Antibody Fv design against a DUF2188 domain-containing protein

The binder covered a largely charged surface of the target, a DUF2188 domain-containing protein from Candidatus Peregrinibacteria. The surface ran from an aspartate-bearing turn, across a strand and the loop following it, to one face of a helix.

Target sequence: MWFKCTPQRFVSHRKHDDKWIVKLAGAQRAAAVTEKKVDAVDIGRDIARRNKEELVIKDMKGRIQQKDSYGHDPRNISG

Starting Fv: VH: EVQLVESGGGLVQPGGSLRLSCAASGYTFSNDRNHWVRQAPGKGLEWIGGINFSSGYTIFSPKFKGRFTISADTSKNTAYLQMNSLRAEDTAVYYCARYGLDSDVEYWGQGTLVTVSS VL: DIQMTQSPSSLSASVGDRVTITCRASSSVYYRLLHWYQQKPGKAPKLLIYSASNLQSGVPSRFSGSRSGTDFTLTISSLQPEDFATYYCQQRNLEWTFGQGTKVEIK

A model of the two together, with the target as the first chain:
């Protein structure tokens, strides 16, 4: 039986309406849409901790700023 | 002092149209959001939609899509609500709410009454 | 599409009473996106609590907010004469959705 990769939860900026998106990689719909980045990061971290995902935070240009893993080592709770 | 003033309300016949204005004074915002919320007499708050002043992008409650449009004139610091095909159930006080993303402060106007009646 | 169901629709209370108002979301709403408003007759709504538990500037500490699952609670620890009003919860996950309101009346 093959182990799956840790799911990635993205926090990214959506340019057309200037909002921040919390979305699981490959999902059609965002889990949250916020006006402030800090709110999207908090939501994304809460989801990623509960669901044992990797949190990937992007800047306004779509560049990866930070990755936090919650998937494989519960002793490494950041934060 | 910051003031947010709705105007353009009044009596209108069913099927008619009306444009509401929401003008801000004493304040210059560069990244503003403006939302329209209405309240029928004795009823609760109902969100209509909003606009991002920076991008011009609008979002609407599905209930109002197609009948109402929202626009803004950033040079006048004013948002507009265009209401078409008005019905009796559109009778309400119409509020605007304004805020910038760089502040925790949210402003509301006093409301403007729209009455749709024959 | 998230629906917010408030309870009770109205309540009667005396000055000094502890008042609790509940707002239940039809699906998960994160605390950062849940707000409470106070509205007095003939006045515009006033933001009272943002992000479920943070008091807006100038709001007395007798107001508090909390979350348990999909249930959000507004508590007034000792009701004052100026607190007789209608209270609304609101969520802002993409769209704005208000609860139907809870009217707090003098007994």
């Amino acid at each position: 039986m093959w182990f799956k990769c840790t799911p990635q939860r993205f926090v990214s900026h959506r340019k057309h309406d200037d909002k921040w998106i919390v979305k699981l990689a490959g999902a059609q719909r965002a889990a949250a849409v916020t006006e402030k980045k800090v709110d999207a990061v908090d939501i994304g971290r809460d989801i990623a901790r509960r669901n044992k995902e990797e949190l990937v935070i992007k800047d306004m240009k779509g560049r990866i700023q930070q990755k936090d893993s919650y998937g494989h080592d519960p002793r490494n709770i950041s934060g | 002092e910051v003031q947010l003033v709705e105007s353009g309300g009044g009596l209108v016949q069913p099927g008619g149209s009306l444009r509401l204005s929401c003008a801000a004074s004493g304040y210059t915002f560069s990244n503003d959001r403006n939302h329209w919320v209405r309240q029928a007499p004795g009823k609760g708050l109902e969100w209509i939609g909003g606009i991002n002043f920076s991008s011009g992008y609008t979002i609407f409650s599905p209930k109002f899509k197609g009948r109402f449009t929202i626009s803004a004139d950033t040079s006048k610091n004013t948002a507009y609500l265009q209401m078409n095909s008005l019905r009796a159930e559109d009778t309400a006080v119409y509020y605007c709410a304004r805020y910038g993303l760089d502040s925790d402060v949210e402003y509301w106007g006093q409301g403007t009454l729209v009455t749709v009646s024959s | 599409d998230i629906q917010m169901t408030q309870s009770p629709s109205s309540l009667s209370a005396s000055v000094g009473d502890r008042v609790t108002i509940t707002c239940r979301a039809s699906s998960s709403v994160y605390y950062r996106l849940l707000h409470w408003y106070q509205q007095k007759p003939g006045k515009a709504p006033k933001l009272l609590i943002y992000s479920a538990s943070n008091l807006q500037s100038g709001v007395p500490s007798r107001f508090s907010g909390s979350r348990s699952g999909t249930d959000f609670t507004l508590t007034i620890s000792s009701l004052q004469p100026e607190d007789f009003a209608t209270y609304y919860c609101q969520q802002r996950n993409l769209e704005w959705t208000f609860g139907q309101g809870t009217k707090v009346e003098i007994k």

All structures and effects on binding came from a prediction model, so they were plausible guesses rather than measurements. Residues were numbered sequentially along each chain, not by an antibody scheme. Each step was compared with the working design, the best one up to that point.

Step 1 made heavy-chain R33G+L101I. R33 had formed salt bridges with target D18 and E35 and a hydrogen bond to the D18 backbone, while L101 had rested against E35. Predicted binding was weaker, and the variant could not be placed reliably. Losing the arginine between acidic residues was a likely cause, though neither replacement was tested alone.

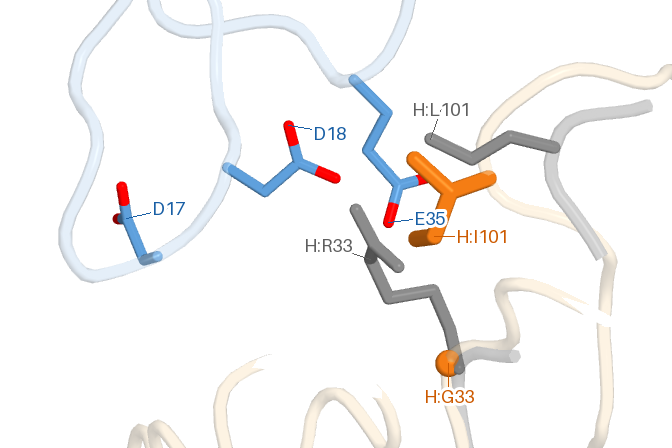
Heavy-chain R33G+L101I overlaid on the earlier pose near target D17, D18 and E35, with old side chains gray, new ones orange and target residues blue. These views use one predicted model apiece and draw its polar contacts as dashes; a bond that most other predictions lack is treated as absent in the text.

Step 2 tried light-chain N93V, replacing an asparagine that hydrogen-bonded to the backbone of target V33. The variant ranked worse and had no dependable binding pose. A valine side chain cannot make that bond, which probably explained the loss.

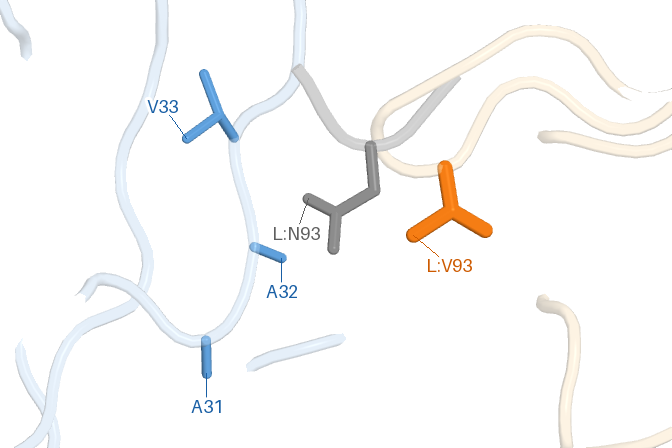
Light-chain N93V beside target A31, A32 and V33.

Step 3 combined heavy-chain N52G+S55Y with light-chain L94T. N52 had grazed target D17 and D18, S55 had grazed H16, and L94 had packed against V33. Predicted binding was about the same, so the starting design stayed. Y55 brushed target D18 and M60, while G52 and T94 made no lasting contact. Either the old side chains contributed little, or gains and losses cancelled.

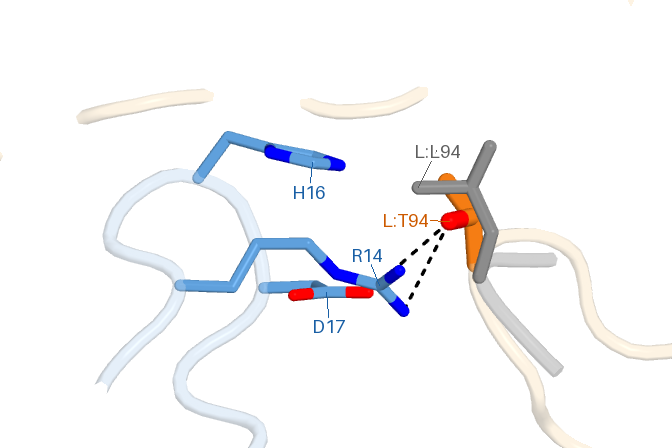
Light-chain L94T, with the old binder overlaid on the new pose and target R14, H16 and D17 drawn.

Step 4 introduced heavy-chain N52R+Y57H. N52 had been in marginal contact with target D17 and D18, and Y57 had lain against H16 and D17. The modelled interaction got weaker. No reliable pose emerged to show why, but adding an arginine near the aspartates was evidently no guarantee of a gain.

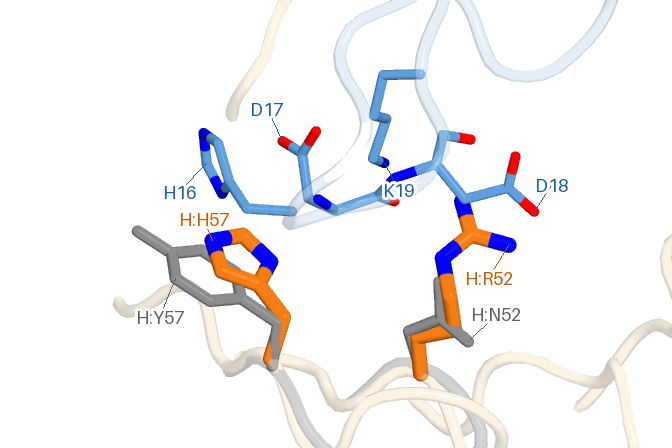
Heavy-chain N52R+Y57H overlaid on the earlier pose near target H16, D17, D18 and K19.

Step 5 paired heavy-chain L101S with light-chain L94G. The leucines had packed against target E35 and V33, respectively. The modelled interface improved, and this became the working design. S101 only skimmed target D18, E35 and K36, whereas G94 formed a backbone-to-backbone hydrogen bond with V33. Glycine may have let the loop approach the strand, and serine may have suited the charged surroundings, but their effects were not separated.

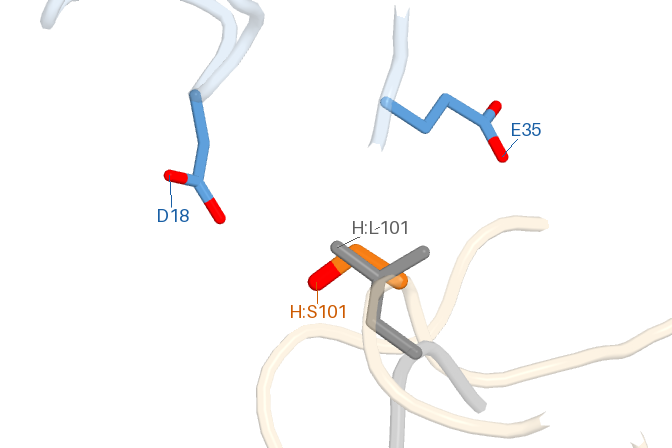
Heavy-chain L101S beside target D18 and E35.

Step 6 made heavy-chain S55T and light-chain E95N. S55 had lightly touched target H16 and D17, and E95 had no stable contact. Predicted binding was stronger, and both were kept. T55 brushed target K15, H16 and D18, while N95 still had no regular partner. Elsewhere, heavy-chain Y99 gained packing against target K36, and heavy-chain R33 no longer sat close to the like charge of target K19. The benefit may have been indirect, perhaps helped by removing a negative charge near an acidic surface.

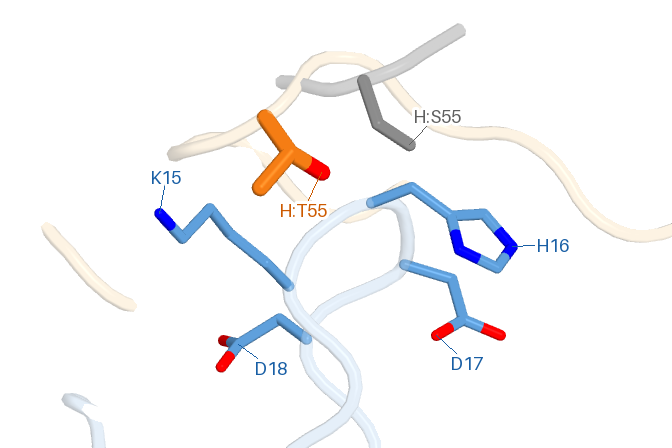
Heavy-chain S55T beside target K15, H16, D17 and D18.

Step 7 tested heavy-chain H35G+T55I+S101A. H35 had hydrogen-bonded to target E35, T55 had skimmed K15, H16 and D18, and S101 had skimmed E35 and K36. The variant ranked far worse, with no trustworthy pose. Losing the histidine's bond was a plausible cause, although the other replacements also removed polar groups.

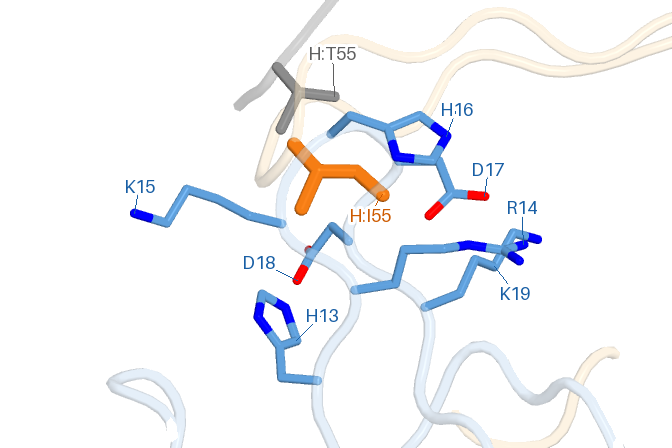
Heavy-chain T55I overlaid on the earlier pose along target H13 through K19.

Step 8 was light-chain R32T. The arginine had lain against D39 and D42 on the target helix and formed salt bridges with them. The replacement was predicted to impair binding. In a shifted pose, T32 hydrogen-bonded to the target V33 backbone and packed against T34. Heavy-chain Y57 gained contact with target K15, and light-chain Y30 lost its packing against target I47. The new contacts apparently did not make up for the lost charge pairing.

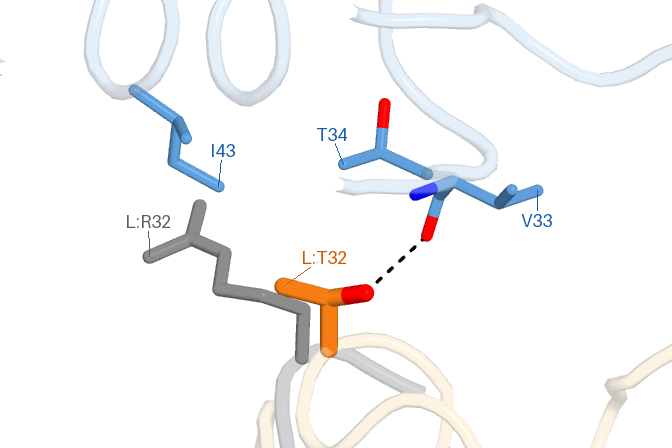
Light-chain R32T near target V33, T34 and I43, with the old binder overlaid on the new pose.

Step 9 made heavy-chain Y57I, where the tyrosine had rested on target H16 and D17. The modelled interaction got stronger, and the replacement was carried forward. I57 packed against target D17 and D18, while heavy-chain Y99 stopped packing against target E35. The compact, branched side chain probably fitted this turn better than the ring.

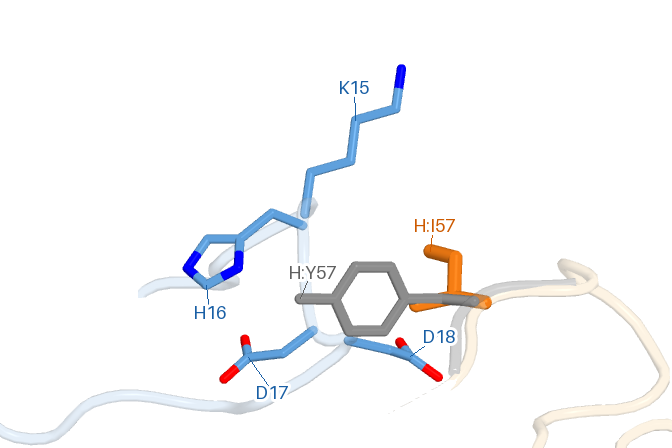
Heavy-chain Y57I near target K15 through D18, with the old binder overlaid on the new pose.

Step 10 joined heavy-chain Y99D to light-chain N93F. Y99 had hydrogen-bonded to target E35 and leaned on K36, and N93 had bonded to the V33 backbone. The modelled interface deteriorated greatly. The binder shifted, leaving D99 without a stable partner and F93 against target D46, I47 and R50. Heavy-chain R33 lost its salt bridge and H35 its hydrogen bond to target E35, and heavy-chain I59 came off target K19. Repulsion between the new aspartate and E35, the bulky phenylalanine, or both could have been responsible.

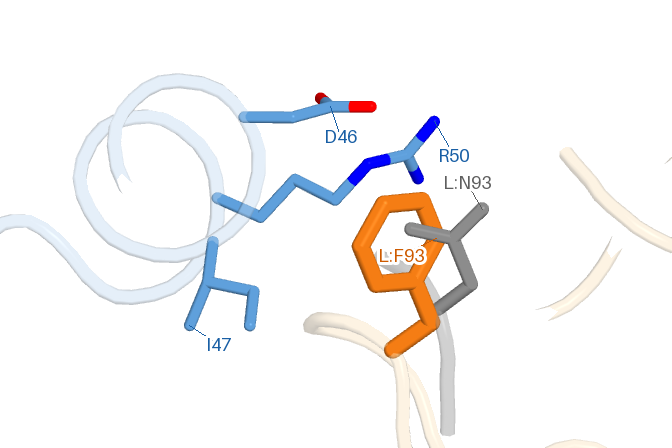
Light-chain N93F near target D46, I47 and R50, with the old binder overlaid on the new pose.

Step 11 tried light-chain Y30L+R32Y+G94I. Y30 had packed against target I43 and I47, R32 had paired with D39 and D42, and the G94 backbone had bonded to K19 and V33. Predicted binding was much weaker, and the pose was uncertain. The helix and strand contacts may have been disrupted together.

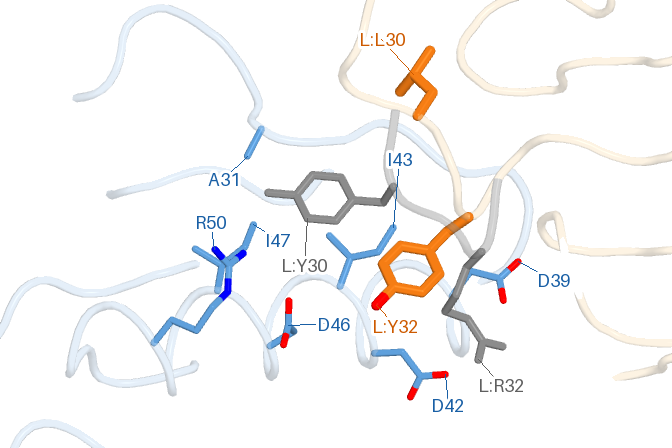
Light-chain Y30L+R32Y with target residues including D39, D42, I43 and I47.

Step 12 took light-chain N93F alone, again replacing the side chain bonded to the target V33 backbone. It ranked far worse. F93 lay against target R29, A31, A32 and V33. Heavy-chain G100 gained a backbone hydrogen bond to target K36, but light-chain R32 lost its salt bridge to target D39. Together with N93V, this suggested that hydrophobic packing could not substitute for the asparagine's hydrogen bond.

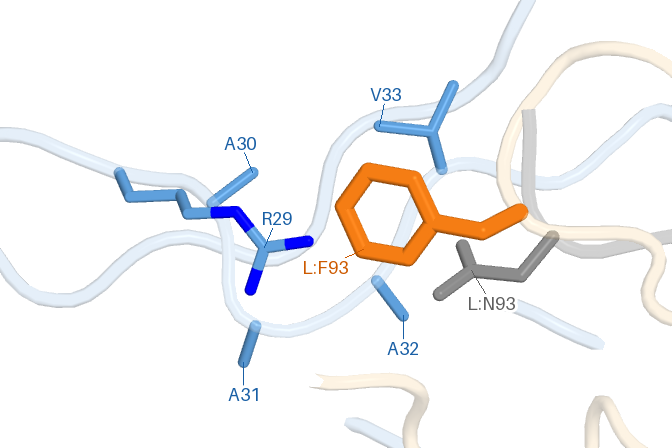
Light-chain N93F beside target R29 through V33.

Step 13 made heavy-chain I57L, where isoleucine had covered target D17 and D18. The modelled interaction got weaker. Leucine packed only against D18. Since these side chains are isomers, shape probably mattered more than hydrophobicity alone.

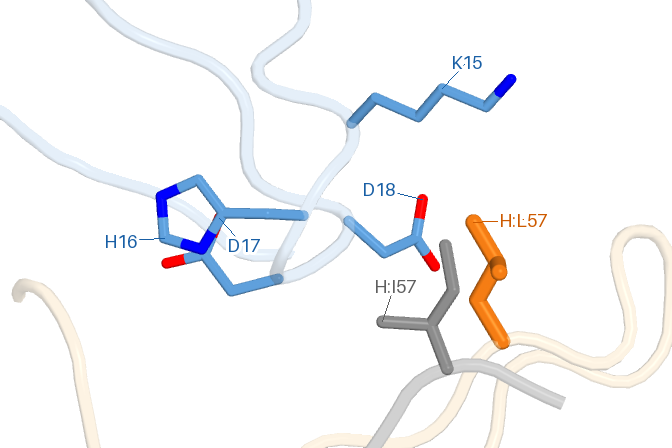
Heavy-chain I57L beside target K15 through D18.

Step 14 combined heavy-chain I57P+S103Y with light-chain R32F. I57 had packed against target D17 and D18, the S103 backbone had bonded to K36, and R32 had paired with D39 and D42. The combination was predicted to impair binding severely, and no reliable pose was found. Single replacements at heavy-chain 57 and light-chain 32 had already ranked worse, so both may have contributed. The effect of S103Y remained unknown.

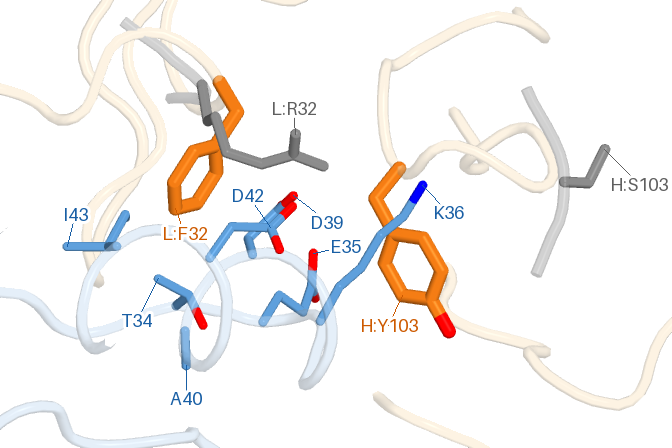
Light-chain R32F and heavy-chain S103Y overlaid on the earlier pose near target residues including E35, K36, D39 and D42.

Step 15 introduced heavy-chain T58P+V105L and light-chain W96R. T58 and V105 had no persistent target contact, and W96 had only grazed target E35. The variant ranked better and became the working design. R96 formed a salt bridge with E35, while P58 and L105 remained without stable contacts. Heavy-chain T55 gained packing against target D18, and light-chain R92 paired with target D39. Heavy-chain R33 lost its salt bridge to E35, and heavy-chain S103 its bond to target K36. The new arginine was the most direct explanation, but it was not tested alone.

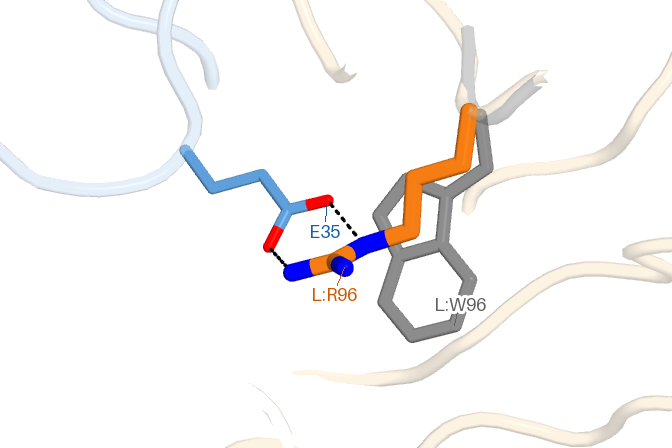
Light-chain W96R beside target E35.

This design was the best overall, ranking far better than the start with a confidently predicted interface. It carried heavy-chain S55T+Y57I+T58P+L101S+V105L and light-chain L94G+E95N+W96R.

Final Fv: VH: EVQLVESGGGLVQPGGSLRLSCAASGYTFSNDRNHWVRQAPGKGLEWIGGINFSTGIPIFSPKFKGRFTISADTSKNTAYLQMNSLRAEDTAVYYCARYGSDSDLEYWGQGTLVTVSS VL: DIQMTQSPSSLSASVGDRVTITCRASSSVYYRLLHWYQQKPGKAPKLLIYSASNLQSGVPSRFSGSRSGTDFTLTISSLQPEDFATYYCQQRNGNRTFGQGTKVEIK

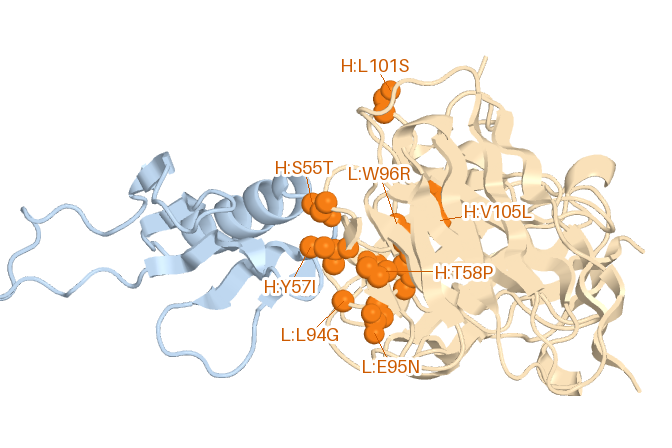
The final complex, with the target pale blue, the binder pale orange and side chains that differ from the start as orange spheres.

Overall, the predictions favored positive charges and hydrogen-bond donors facing the target's acidic residues. Target E35 was met by heavy-chain R33, H35 and Y99 and light-chain R96, and target D18 by heavy-chain R33, N52 and T55. On the helix, light-chain R92 and R32 paired with target D39 and D42, while light-chain Y30 and L33 covered target I43. Along the strand, the favored designs hydrogen-bonded to the target V33 backbone through asparagine at light-chain 93 and glycine at 94. At the turn, isoleucine at heavy-chain 57 was preferred to tyrosine or leucine. The predictions argued most directly against hydrophobic residues at light-chain 93 and against giving up light-chain R32. Replacing heavy-chain R33, H35 or Y99 also looked unfavorable, though that evidence came only from combined replacements.